# Mutating a two-helix minibinder against a Flavobacteriaceae protein

The starting design is a 70-residue minibinder whose two helices lie along a largely helical target, the viral A-type inclusion protein from Flavobacteriaceae (possibly one domain of it).

Target: MKYILLVLFTACLLSGSSCKEEKKVEEPSQMEEVMNIHDEVMPKMGTLGKLVGQLKPIADSLGAESIEAKAMKDLQDANKAMMDWMQGFGNRFDVEEIMKGKELSEEKKKWLKEEEDKVNKVKADINSSIEKAQEILNTQ

Starting design: SAMAILKKNKKRLQRYIKISQDNIKDAEEFIIEKGGLDKELLDWFKNQLKKFLSFFQKMLKKFLELMAEE

Folding the sequences together gives this model.
């Protein structure tokens, strides 16, 4: 990604002096931070399904109060939480705000902080549900 | 620039579509390999993965419409 940043600086220089004043190599915007969290979590969604499939026959045998049944429920809840978050996030922000970097109103900056906190919790729940399931399956 | 952000996000959406397709394929192979685990539950989960795919495909379509207006 070094070359992407260099291209951004070069393009600003070609666009004129005002671009070079406004286009520095800086920390990601808060929108980009939220998208980076989402980027990290997306590859894990298939793992949730596989772990549910491995736990289901064990949970059926041991019953709804078993740690296996609870771990399976946590995986399913984490999957639903991720989908629910994506739908809610897409309802709060326009394509231009998400995809083109359109400046947010002060109200929407507050919403974006809320959404960042929510997606961090979704990430934590996905990670913990996977770790718990894998630990259980390793002791079988 | 706005164009650079758009190009980055186009690549992001294409990656999400690829990830979603791979996750669906892995889930289908797991169902076949494990010989008919709880089909209702596994179909539910596969359908959740398909919802992710559909969501990103719709986002990409909206993105392409936005690019055409530019």
């Amino acid at each position: 990604m070094k070359y992407i940043l260099l291209v951004l600086f070069t393009a600003c220089l070609l666009s004129g002096s005002s671009c070079k004043e406004e286009k520095k190599v800086e920390e990601p915007s808060q929108m980009e931070e939220v998208m980076n969290i989402h980027d990290e979590v997306m590859p894990k969604m298939g793992t949730l399904g596989k772990l549910v499939g491995q736990l289901k026959p064990i949970a059926d045998s041991l019953g709804a109060e078993s740690i296996e049944a609870k771990a399976m429920k946590d995986l399913q809840d984490a999957n639903k939480a991720m989908m629910d978050w994506m739908q809610g996030f897409g309802n709060r922000f326009d394509v231009e705000e998400i995809m083109k970097g359109k400046e947010l109103s002060e109200e929407k900056k507050k919403w974006l902080k809320e959404e960042e906190d929510k997606v961090n919790k979704v990430k934590a729940d996905i990670n913990s549900s996977i770790e718990k399931a894998q630990e259980i399956l390793n002791t079988q | 620039s706005a164009m650079a952000i758009l190009k980055k996000n186009k690549k992001r959406l294409q990656r999400y579509i690829k990830i979603s397709q791979d996750n669906i394929k892995d889930a289908e192979e797991f169902i076949i390999e494990k010989g008919g685990l709880d089909k209702e539950l596994l179909d539910w989960f596969k359908n959740q993965l398909k919802k992710f795919l559909s969501f990103f495909q719709k986002m990409l379509k909206k993105f392409l419409e936005l690019m055409a207006e530019e």

The binder's first helix brings K8, R12 and Y16 to an acidic patch around target E32 and D39. Its second lays F52, F55 and F56 across a methionine-rich surface.

Structures and outcomes here are computed rather than measured, with each mutation's effect inferred from how a structure prediction model scores the interface. Each mutant is built on and compared with the reference, the best design so far.

## D to A at position 38, L to P at position 41

Q: Binder D38 forms a salt bridge with target K56 but sits near the like-charged D60, while binder L41 touches target V52 and K56. What happens when both change?

A: Predicted affinity is far higher, and this mutant becomes the reference. A38 meets target G53 and K56, and P41 keeps the leucine's partners. Relief of charge repulsion may contribute, and proline is often tolerated near a helix's start, but neither mutation is tested alone.

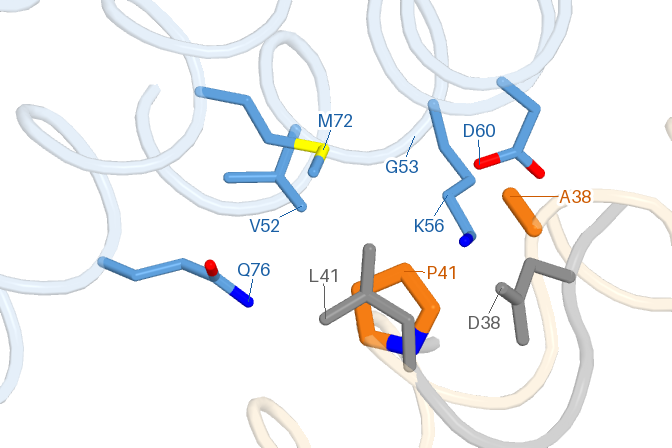
Binder D38 to A and L41 to P, with old side chains gray, new ones orange, and target residues including V52, K56 and D60 blue. Dashes in these pictures mark polar contacts in a single prediction; a bond that most other predictions lack is treated as absent in the text.

## I to V at position 5

Q: I5 only grazes target M99, K100 and G101. Does trimming it matter?

A: The score is about level, so the reference stays. Valine just brushes target M99, and there was probably little contact to lose.

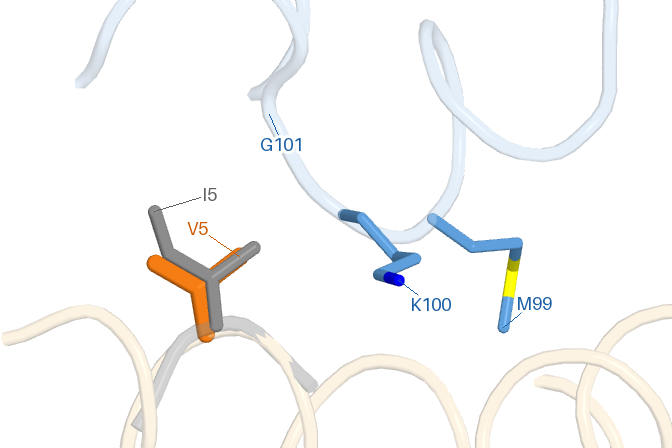
I to V at position 5, beside target M99, K100 and G101.

## F to V at position 63

Q: F63 rests against target M99. How does a smaller side chain fare?

A: It is expected to help, and V63 is carried forward. Valine still reaches target M99, while binder A2, I5 and M59 gain contacts with target K100, G101 and V95, respectively. Less bulk may let this end settle closer.

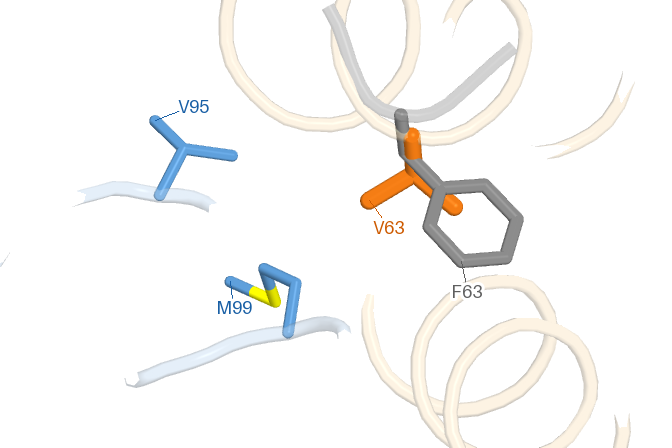
F to V at position 63, with target V95 and M99.

## L to R at position 6, P to S at position 41

Q: L6 touches target M99 and K100, and P41 touches target V52 and K56. What do polar replacements do?

A: The mutant is far inferior by the score and is dropped. R6 puts a positive charge beside target K100, and S41 loses target V52. Repulsion, lost packing or both could be responsible.

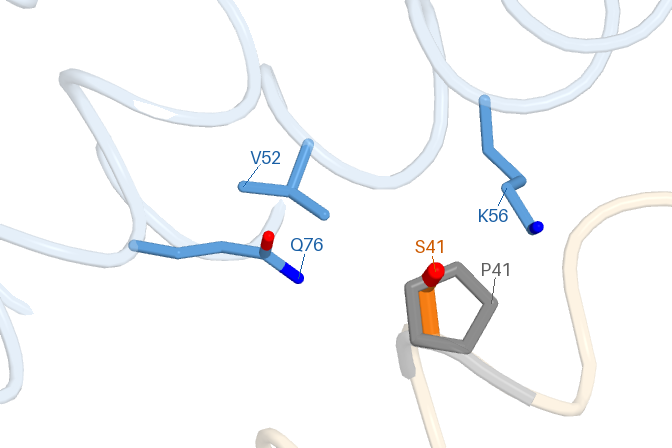
P to S at position 41, near target V52, K56 and Q76.

## F to L at position 30, E to Q at position 70

Q: F30 lies over target K50, G53 and Q54, and E70 forms a salt bridge with target K100. What follows from replacing both?

A: Predicted affinity hardly moves, and the reference stands. L30 keeps only target K50 and Q70 loses the bridge, suggesting that the missing contacts count for little.

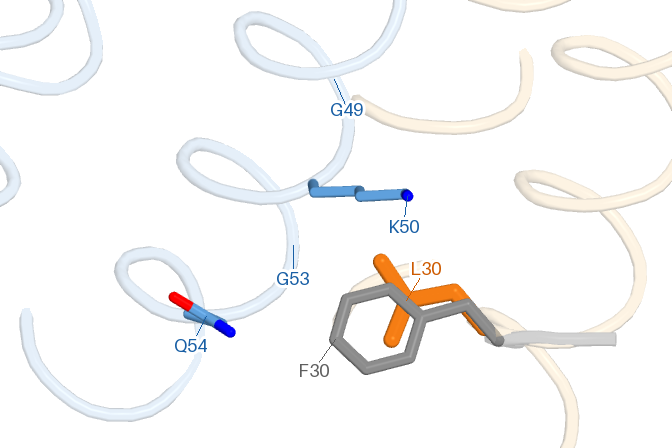
F to L at position 30, facing target K50, G53 and Q54.

## Q to E at position 14, F to E at position 30

Q: Q14 has no steady partner, while F30 covers target K50, G53 and Q54. How do two glutamates do?

A: They are expected to make little difference and are not kept. E14 remains without a partner, and E30 only skims the ring's former site, which seems undemanding.

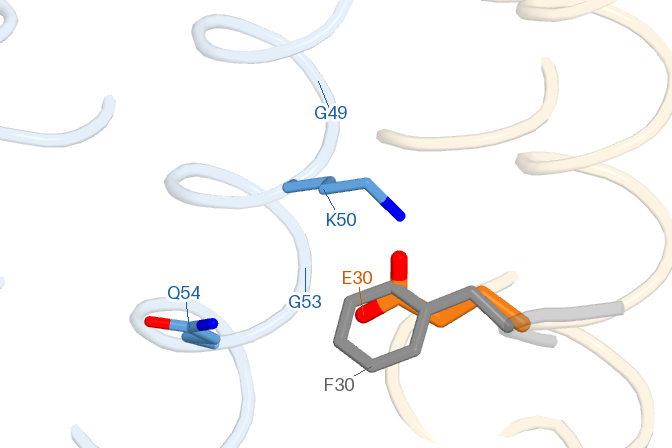
F to E at position 30, alongside target K50, G53 and Q54.

## L to F at position 6, Y to I at position 16

Q: L6 contacts target M99 and K100. Y16 hydrogen-bonds to target H38 and D39 and leans on M42. What comes of these hydrophobic substitutions?

A: This mutant is expected to be a weaker binder and is set aside. F6 keeps the leucine's partners, while I16 touches target D39 and M42 without hydrogen bonds. Losing those bonds is a plausible cost, though F6 may also play a part.

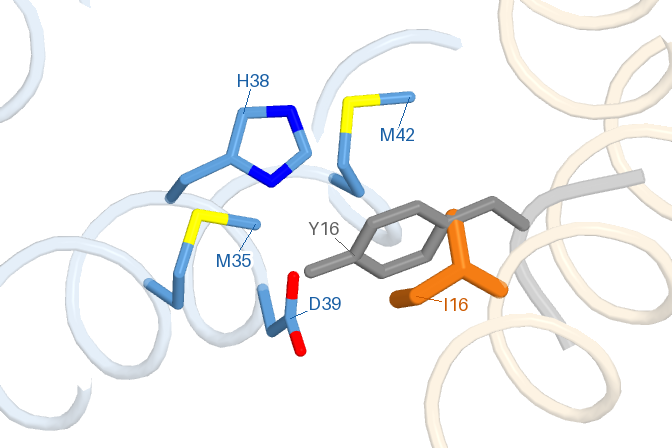
Y to I at position 16, among target H38, D39 and M42.

## R to K at position 12, F to L at position 45

Q: R12 forms salt bridges with target E32 and D39 and also contacts M35 and N36. Binder F45 meets target M45, G49 and N79. Do conservative swaps register?

A: Together they are expected to hurt badly, so the reference holds. K12 keeps target N36 and D39 but loses E32 and M35, and L45 retains only target G49. Either shorter side chain may lack the necessary reach.

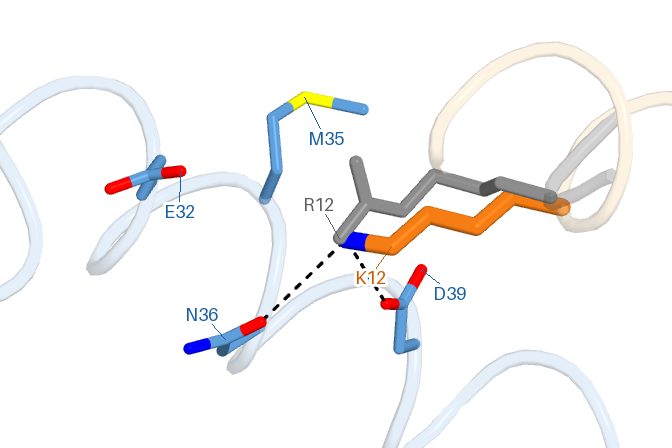
R to K at position 12, with target E32, M35, N36 and D39.

## F to Y at position 30

Q: F30 sits against target K50, G53 and Q54. What does adding a hydroxyl do?

A: The mutant roughly ties with the reference, which stays. Y30 touches target G53 and Q54, and its hydroxyl apparently finds no useful partner.

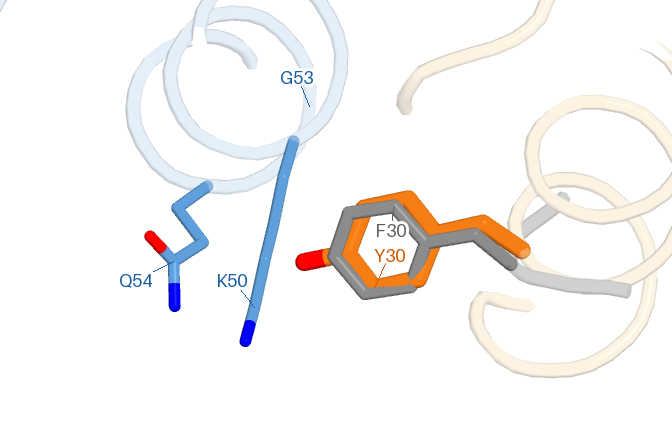
F to Y at position 30, next to target K50, G53 and Q54.

## N to I at position 9

Q: N9 touches target M99 and hydrogen-bonds to the backbone of I98 and M99. How does isoleucine compare?

A: Predicted affinity is far lower, so N9 stays. Isoleucine still touches target M99, but its side chain cannot hydrogen-bond, and binder A2, I5 and K8 lose contacts too. The asparagine probably pins this end of the helix in place.

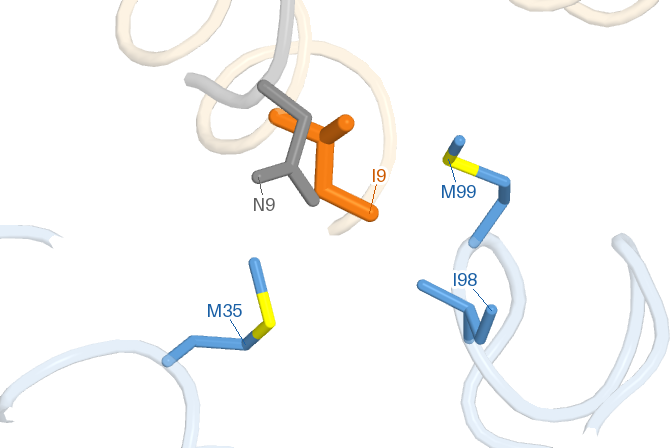
N to I at position 9, near target M35, I98 and M99.

## F to K at position 30, L to K at position 66

Q: F30 contacts target K50, G53 and Q54, and L66 lies against target E96. What do two lysines bring?

A: Little change is expected, and neither is kept. K30 has no steady contact, while K66 gains a salt bridge with target E96. The effects may be small or may cancel.

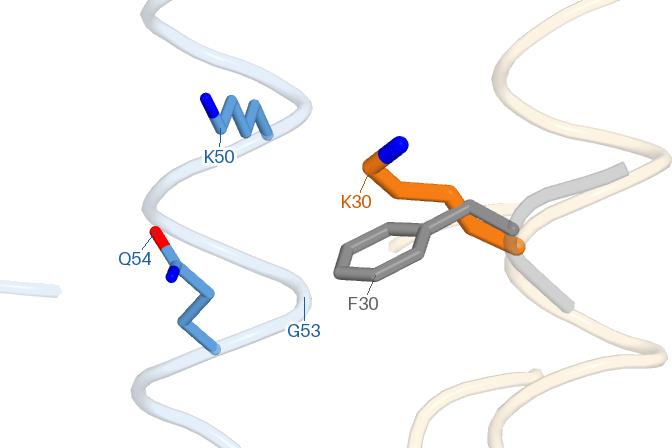
F to K at position 30, with target K50, G53 and Q54.

## F to M at position 30, L to Y at position 49

Q: F30 touches target K50, G53 and Q54, whereas binder L49 has no steady target contact. How does this pair fare?

A: The mutant is superior by the score and becomes the reference. M30 keeps the ring's partners, and Y49 lies against target M45 and hydrogen-bonds to the backbone of target M45 and G49. Binder D26 also gains a salt bridge with target K50. These additions may outweigh a few contacts lost elsewhere, but the mutations' shares cannot be separated.

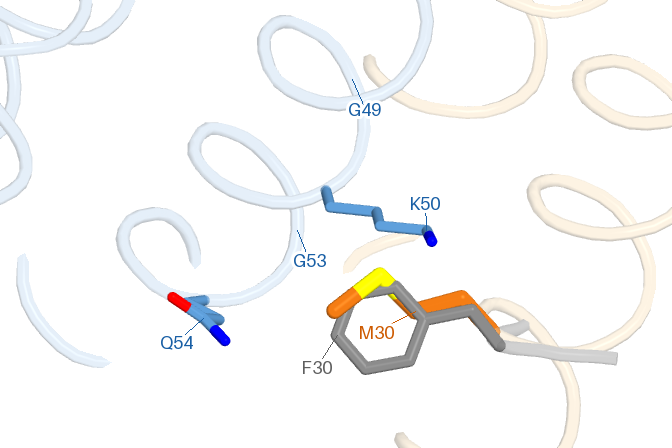
F to M at position 30, beside target G49, K50, G53 and Q54.

## I to M at position 5, N to D at position 23

Q: I5 now rests on target K100 and G101, and N23 on target G46. Does changing them shift anything?

A: Predicted affinity is about the same, leaving the reference in place. M5 keeps only target K100, and D23 adds a backbone hydrogen bond with target G46, for no evident net gain.

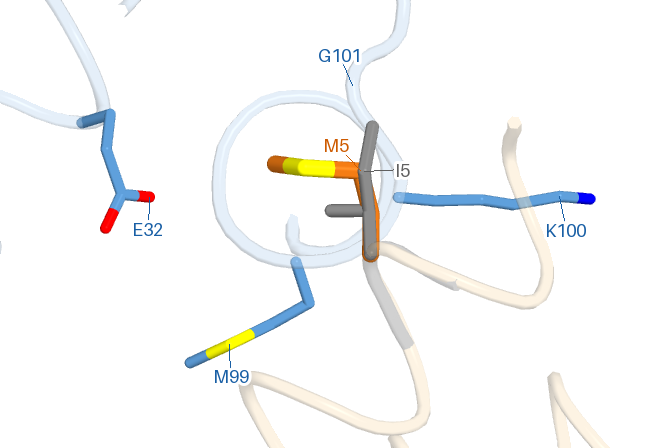
I to M at position 5, near target M99, K100 and G101.

## L to K at position 37

Q: L37 lightly brushes target K56, P57 and D60. What does a charge do here?

A: It is expected to be neutral and is not adopted. Lysine makes the same glancing contacts, probably too slight to matter.

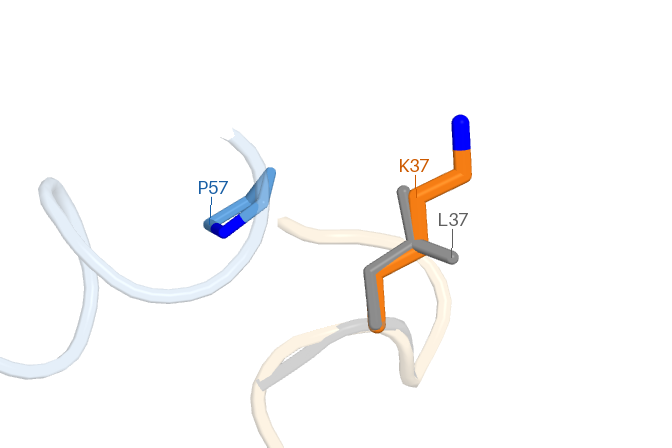
L to K at position 37, beside target P57.

## R to A at position 15

Q: R15 forms a salt bridge with target D39. What happens without it?

A: The score holds roughly steady, as does the reference. A15 has no lasting contact, but binder R12 gains a hydrogen bond to target N36. With R12 already pairing with target D39, the second bridge may be redundant.

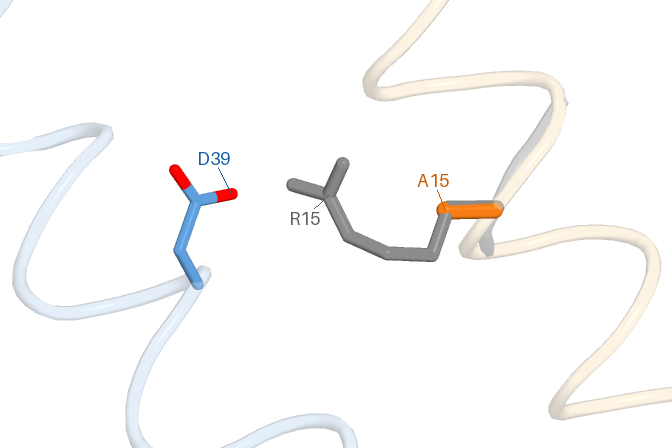
R to A at position 15, opposite target D39.

## K to A at position 62

Q: K62 leans on target V95. What is the effect of shortening it?

A: Expected binding is similar, and the reference is unchanged. Alanine scarcely reaches target V95, so this contact seems dispensable.

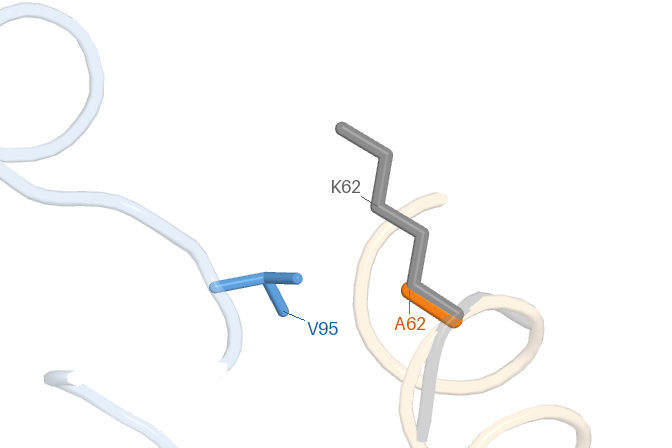
K to A at position 62, next to target V95.

## F to K at position 45, E to Y at position 70

Q: Binder F45 now nestles among target L48, G49, V52, Q76 and N79, while E70 pairs with target K100. How do lysine and tyrosine do?

A: The mutant is expected to be a much weaker binder and is discarded. K45 keeps only target G49, Y70 touches target K100 without a salt bridge, and binder D26 and M30 lose target K50. A charge probably suits the ring's partly hydrophobic site poorly, though neither mutation is isolated.

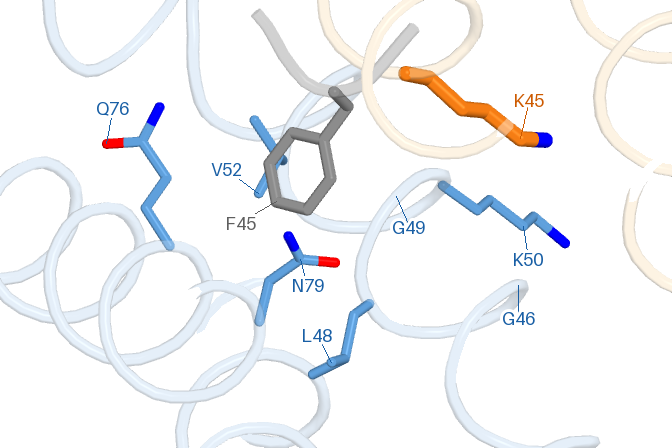
F to K at position 45, among target L48, G49, V52, Q76 and N79.

## The final design and what the target wants

The best design carries A38, P41, V63, M30 and Y49, and its predicted affinity is far higher than the starting design's.

Final design: SAMAILKKNKKRLQRYIKISQDNIKDAEEMIIEKGGLAKEPLDWFKNQYKKFLSFFQKMLKKVLELMAEE

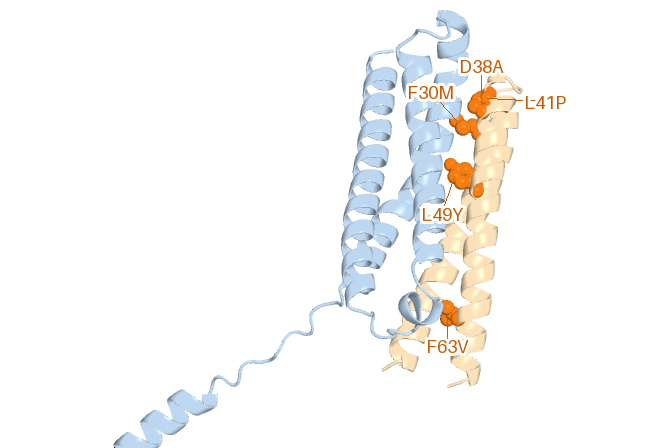
The final complex, with the target pale blue, the binder pale orange and side chains that differ from the start as orange spheres.

On the binder's first helix, the predictions favor polar anchors. The clearest is N9, which hydrogen-bonds to the target backbone. R12 and Y16 at the acidic patch also look important, on evidence from paired mutations.

On the second helix, they favor an aromatic F45, the combination of A38 and P41, the compact V63, and Y49 together with the first helix's M30. Binder F52, F55 and F56 cover the target's methionines in the model but are untested. Binder positions 5, 15, 30, 37 and 62 tolerate the changes tried.

The predictions argue against a hydrophobic replacement for N9. Less certainly, they disfavor shortening R12, removing Y16's hydrogen bonds, giving up the ring at position 45, serine at position 41, and a positive charge at position 6 beside target K100.